# Reading the interface between a minibinder and CheW

The starting design is a helical minibinder of 85 residues that lays its first two helices against the chemotaxis protein CheW from Pigmentibacter. All structures and binding effects described here are computed predictions, and none has been measured.

Target sequence: MNKEKEQEILKKRAIELSISLDEEKNNFETIEIVEFRLSDERYAIESTSVREVYSLKEFTQLPSIPKYILGIMNIRGEIVTVVDLKVLFEIPKKELQNLQKVIVIEQNNLVLGILVDNIIGVYLQNINDIKLGIPTLTDIRSEFLLGVTKDQLVIIDAIKFINEIKLC

Starting binder sequence: DDEDEEDRRELRDVIKAYIAAIDEGGGSEAPIKNFIFFLRIILGNLHKKNKEEAKEFIEEIKELAKGSSEALRSALSALREYFSR

A model of the two together, with the target as the first chain:
């Protein structure tokens, strides 16, 4: 019966395709990140949390606020609070040649700007290379991390950051 | 201090402009959430220095928003409750 033989062949091919797809799926566990610098240190955040990037130009300073709050910016009619990550993380400042950048992150309709020194790039990071590590810095930094890579890329968890920053 | 009173006036002016922007946008949820997030940072800092001043400032903010949407007014009342504990 030719129909039964054809069905058996089609089933075997479907199984082979399924196995191949599973192997490709297992090899592609990555996240897209935006890498940036804070002085000589390498940091990153998931690109899915990044709404936009601006060069630091005009901002409104606020009196009697926590030192790690740079101020606010008006971005197309939206008022965005900007955090100075170097001050928050107690990273020593270095002289800069270019304007700093503000990365606008968004999570659950909460929007926050983070002040960084320079944007390095956007690329895919293998999830398996991200390890749980606690830097030897302040406790506040350890509460914001997704993880650290072997080459010392510190990856910030945007959800944790937005939720925990108010506790500082 | 005269410095502290001038700082408070500057904060009030910024907050007043923030409320006006929310009102112009129709009082939607996302701008209100961002405003409350901003206020929690500011008031938390003030509350550490002087609890009574923080409570007074919360009442001033509520007065500035008395003509605003129910959503904004309710969010500010919840914020006051948080700092009353």
């Amino acid at each position: 019966m030719n129909k039964e033989k054809e069905q058996e062949i089609l089933k075997k091919r479907a199984i082979e395709l399924s196995i191949s797809l599973d192997e490709e799926k297992n090899n592609f566990e990555t996240i897209e990140i935006v890498e940036f610098r804070l002085s000589d240190e390498r940091y990153a955040i998931e690109s899915t949390s990044v709404r936009e990037v601006y060069s630091l130009k005009e901002f409104t300073q606020l009196p009697s606020i926590p030192k790690y709050i740079l101020g606010i910016m008006n971005i197309r009619g939206e008022i965005v609070t900007v955090v100075d990550l170097k001050v928050l993380f107690e990273i020593p400042k270095k002289e800069l040649q270019n304007l700093q950048k503000v990365i606008v992150i968004e999570q659950n309709n909460l929007v926050l700007g983070i002040l960084v020194d320079n944007i390095i790039g956007v690329y895919l990071q293998n999830i398996n290379d991200i390890k749980l590590g606690i830097p030897t810095l302040t406790d506040i930094r350890s509460e914001f991390l997704l993880g650290v890579t072997k080459d010392q890329l510190v990856i910030i968890d945007a959800i944790k950051f937005i939720n925990e920053i108010k506790l500082c | 201090d005269d410095e502290d009173e001038e700082d408070r006036r500057e904060l009030r002016d910024v907050i007043k402009a923030y409320i006006a922007a929310i009102d112009e946008g129709g009082g939607s949820e996302a701008p209100i959430k961002n405003f409350i997030f901003f206020l929690r940072i500011i008031l938390g800092n003030l509350h550490k220095k002087n609890k009574e001043e923080a409570k007074e400032f919360i009442e001033e903010i509520k007065e500035l928003a008395k003509g605003s949407s129910e959503a904004l007014r309710s969010a500010l009342s919840a914020l006051r409750e948080y700092f009353s504990r």

On the binder's first helix, D7, E10, L11 and V14 meet the target loop at L62, P63 and S64, while Y18 reaches target I79 on a strand. The second helix runs from the target's N109 to its C168, with binder N34 hydrogen-bonding to the target backbone and binder F37, F38, I41 and I42 resting on a largely hydrophobic surface.

Each design mutates the incumbent, the best binder so far, and is compared with it.

## Along the two contact helices

What happens when E10K and L11F are made together?

The pair is predicted to be tolerated, with no gain, so the starting design remains the incumbent. Binder residue 10 shifts from target P63 to T60, and phenylalanine at 11 touches target L62 and P63 just as leucine does. The larger hydrophobic side chain appears to do much the same job.

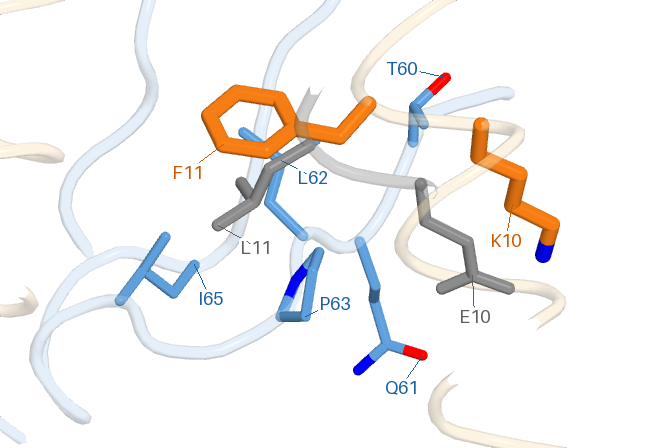
L11F and E10K are shown near target T60, L62 and P63, with old side chains in gray, new ones in orange and target residues in blue. Here and below, any dashes link polar atoms that lie close in one sampled model; the description keeps to bonds found in a majority of the models.

How does R40L, on the second helix, fare?

It is disfavored by the calculation and is not kept. Binder R40 lies against target K166, but the leucine design cannot be placed reliably, so its contacts are unknown. A long side chain with a polar tip may suit this spot better than a shorter, wholly hydrophobic one.

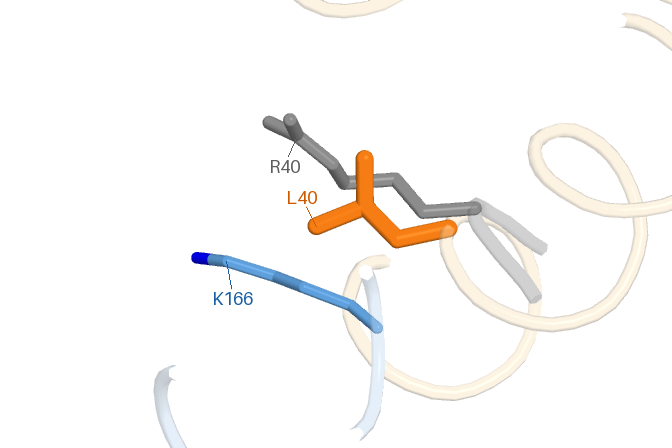
R40L is shown beside target K166.

What does N34P do?

It is predicted to weaken binding greatly and is discarded. Binder N34 hydrogen-bonds to the backbone of target N109 and V111 and nestles against L110 and V111. With proline, the model finds no convincing bound arrangement. Proline has no side-chain amide to make those bonds and tends to distort helices, and either could explain the loss.

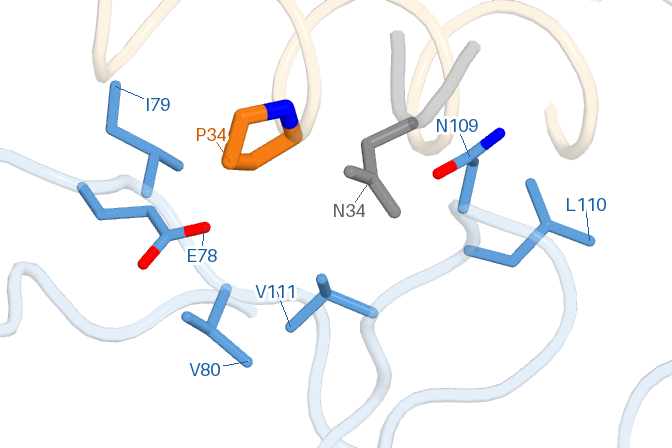
N34P is shown with target E78, I79, N109, L110 and V111.

What follows from introducing two leucines, D7L and K48L?

This design is less likely to bind, by the model, and the incumbent stays. Binder D7 touches target P63 and hydrogen-bonds to S64, while binder K48 bonds to the backbone of target C168. Leucine side chains can make neither bond, which is a plausible cause, but the new design's placement is uncertain and neither mutation is tested alone.

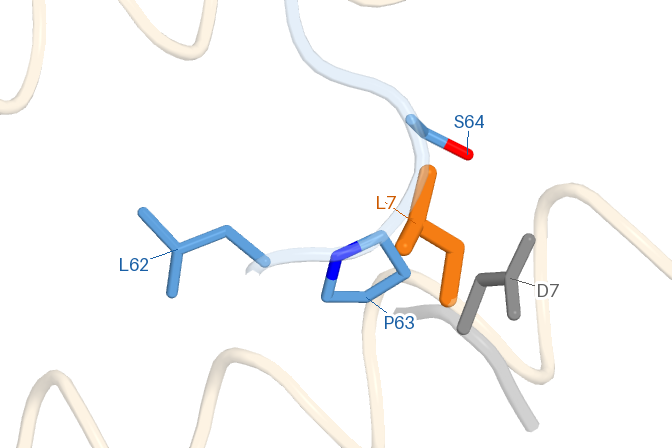
D7L is shown near target L62, P63 and S64, with the variant laid onto the earlier design's pose.

## The target's strands and neighboring loops

How does the model respond to Y18W?

The mutation is strongly favored by the calculation, and this design becomes the incumbent. Tyrosine reaches only target I79, whereas tryptophan spans I72 and I79. Its broader ring probably covers these hydrophobic strand residues more fully.

Contacts also shift on the second helix. Binder K33 replaces A30 against target N109, binder N34 trades its bond to the target N109 backbone for one to E78, and binder F37 loses touch with target I162.

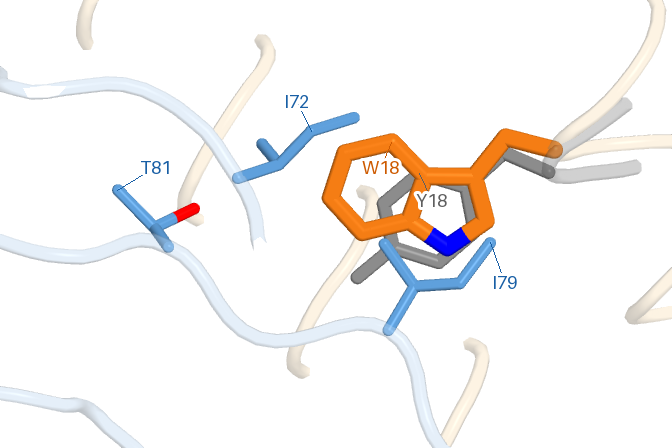
Y18W is shown against target I72, I79 and T81.

With W18 in place, what comes of A21S and F37M?

Together they are predicted to strengthen binding, and both are carried forward. Alanine at 21 grazes target I79, and serine grazes G77 as well. At 37, phenylalanine contacts target L110, L112, I165 and K166, while methionine keeps only L110.

Nearby, binder A30 returns to target N109, binder K33 moves from target N109 to L110, and binder N34 gives up target E78 to regain the N109 backbone. Flexible methionine may let the helix settle more comfortably, although the gain cannot be assigned to either mutation alone.

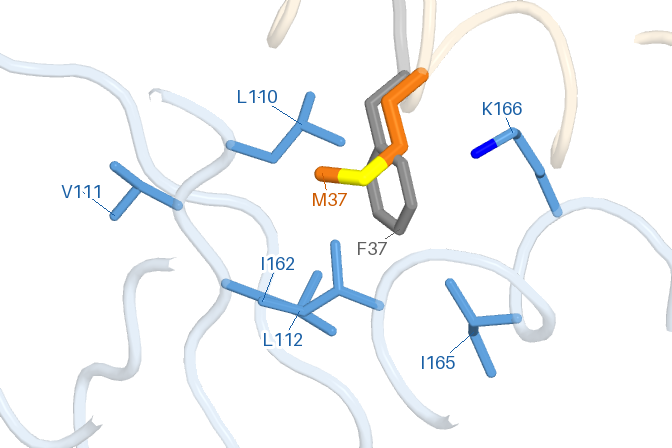
F37M is shown among target L110, L112, I162, I165 and K166.

Does E10T change the picture?

Predicted binding is essentially unchanged, so the incumbent keeps E10. Threonine leans on target P63 as glutamate does, suggesting that this contact needs no negative charge.

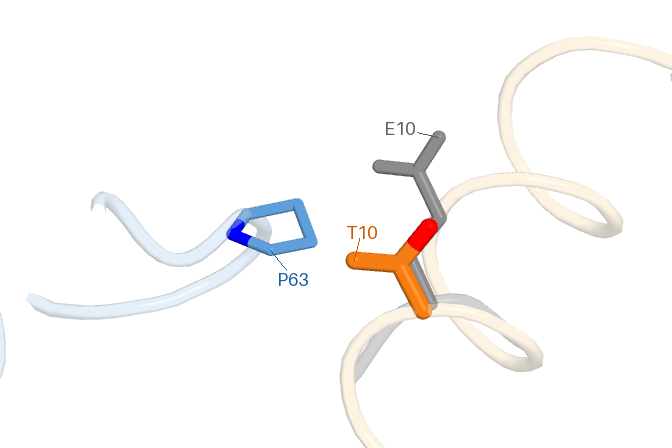
E10T is shown next to target P63.

What is the effect of placing an aromatic ring on the second helix with K33F?

It is predicted to be severely damaging, and the lysine stays. In the incumbent, K33 hydrogen-bonds to the backbone of target N108 and lies along L110, whereas phenylalanine touches only N109.

Binder A30 also loses target N109, and binder N34 leaves target N109 and L110 for E78 and the I79 backbone. The ring cannot replace lysine's hydrogen bond and seems to unsettle its neighbors' hold on this loop.

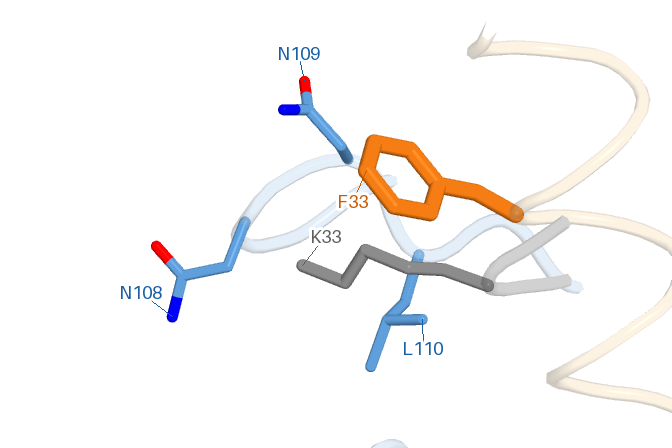
K33F is shown beside target N108, N109 and L110.

## The rim of the interface and beyond

How do E10L and S21D fare as a pair?

The calculation disfavors them, and neither is kept. Binder residue 10 still meets target P63, and binder residue 21 still brushes target G77 and I79, so the contacts do not explain the result. A charged aspartate near hydrophobic I79 might be costly, but the leucine could also contribute.

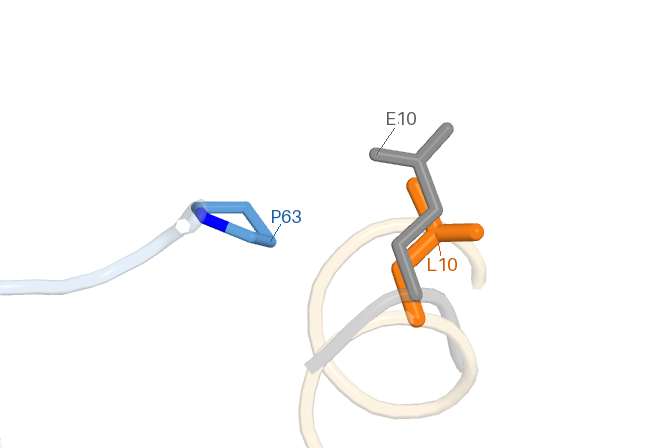
E10L is shown alongside target P63.

What about A17E with G25Q, both on the first helix?

This design is about as likely to bind as the incumbent, by the model, and does not replace it. Binder residue 17 has no lasting contact with the target as either alanine or glutamate. Glutamine at 25 adds only a glancing touch on target G77, apparently too little to matter.

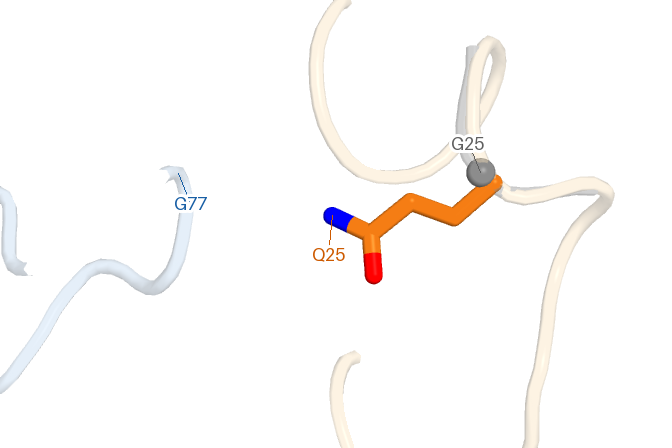
G25Q is shown near target G77.

What happens when G44R adds a long side chain to the second helix?

The predicted effect is neutral, and glycine is retained. Where glycine makes no consistent contact, arginine lies against target L167 and C168 and hydrogen-bonds to their backbone. The cost of immobilizing a flexible, well-hydrated side chain may cancel what those contacts offer.

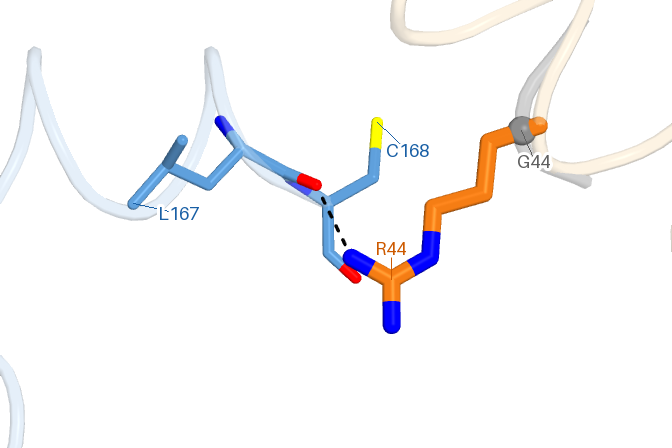
G44R is shown with target L167 and C168.

How does A17E fare when paired with F83I?

The combination is predicted to weaken binding and is dropped. Neither position engages the target steadily before or after, though binder A30 loses its contact with target N109. Because A17E is tolerated alongside G25Q, suspicion falls on F83I in the fourth helix, perhaps acting through the binder's own fold, but no design isolates it.

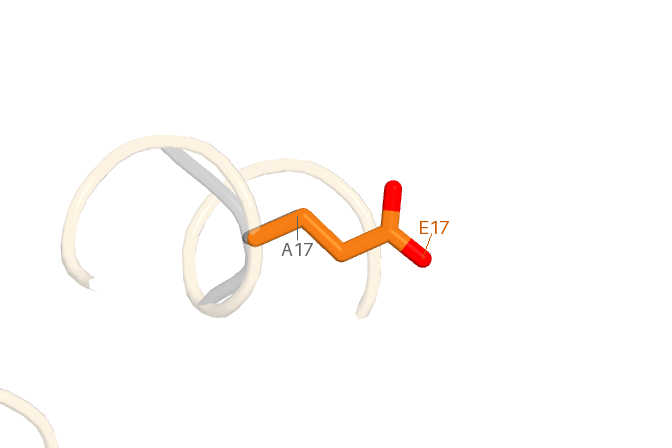
A17E is shown, with no target residue close enough to be drawn.

## The central contact face

What results from combining N34I and I42Y?

The design is far less likely to bind, by the model, and the incumbent stands. Isoleucine removes the amide through which binder N34 bonds to the backbone of target N109 and V111. Tyrosine adds bulk where binder I42 meets target I65. No dependable pose emerges, and either mutation could be responsible, though the result echoes the loss of asparagine in N34P.

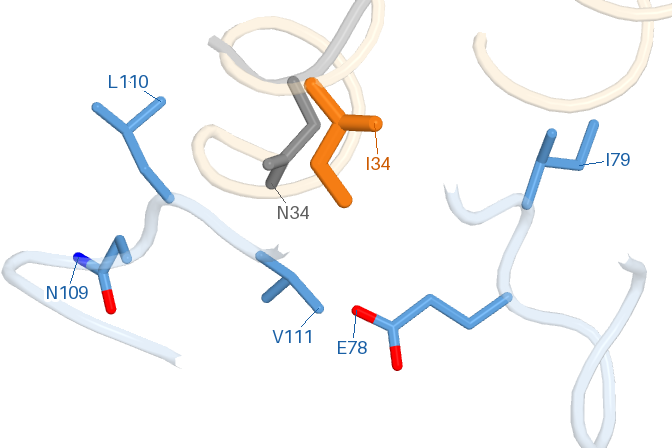
N34I is shown near target N109, L110 and V111, with the variant laid onto the earlier design's pose.

What does the reversal W18Y do now that the binder carries S21 and M37?

It is disfavored by the calculation, so tryptophan remains. Tyrosine keeps target I79 but loses I72, and binder I41 parts from target I165. Tryptophan is thus preferred in both backgrounds, supporting the inference that its reach across the strands matters.

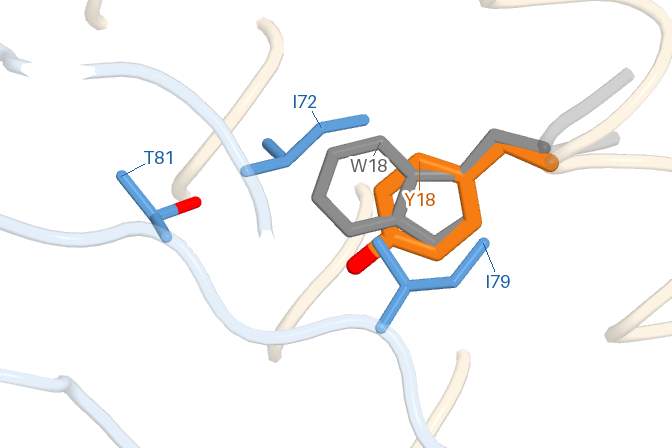
W18Y is shown against target I72, I79 and T81.

How does exchanging one isomer for another, L11I, turn out?

It is predicted to be damaging and is not adopted. The incumbent's L11 rests on target L62, whereas isoleucine meets P63 instead. Phenylalanine keeps the L62 contact in the earlier, tolerated pair, so the trouble may be that isoleucine, branching closer to the backbone, fails to reach it.

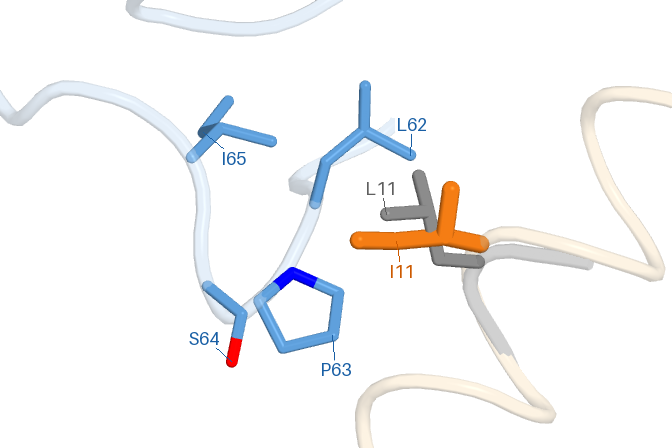
L11I is shown beside target L62, P63, S64 and I65.

## The interface as a whole

The best design overall carries Y18W, A21S and F37M. It is strongly favored over the starting design by the calculation, and its interface is predicted with confidence.

Final binder sequence: DDEDEEDRRELRDVIKAWIASIDEGGGSEAPIKNFIMFLRIILGNLHKKNKEEAKEFIEEIKELAKGSSEALRSALSALREYFSR

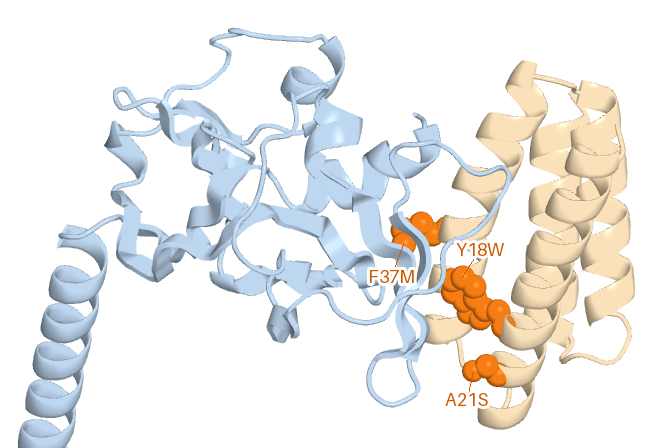
The whole final complex is shown with the target in pale blue, the binder in pale orange and the side chains that differ from the start as orange spheres.

The predictions favor a hydrophobic center flanked by polar side chains that bond to the target's backbone. In the center, the binder does best with a broad tryptophan at 18 over target I72 and I79, and a side chain at 11 that reaches target L62. Binder V14, F38, I41 and I42 complete this face, although none is tested alone. Methionine at 37 and serine at 21 are favored as a pair.

On the flanks, the model prefers binder K33 and N34 for bonding to the backbone of target N108, N109 and V111, and binder R40 beside target K166. Binder position 10 is more permissive, and extra contacts from 25 or 44 bring no predicted gain.

The predictions argue against proline at 34, phenylalanine at 33, isoleucine at 11, and leucine at 40 or at 7 and 48 together. They favor extending hydrophobic coverage over the target's strands while preserving the hydrogen bonds along its loops.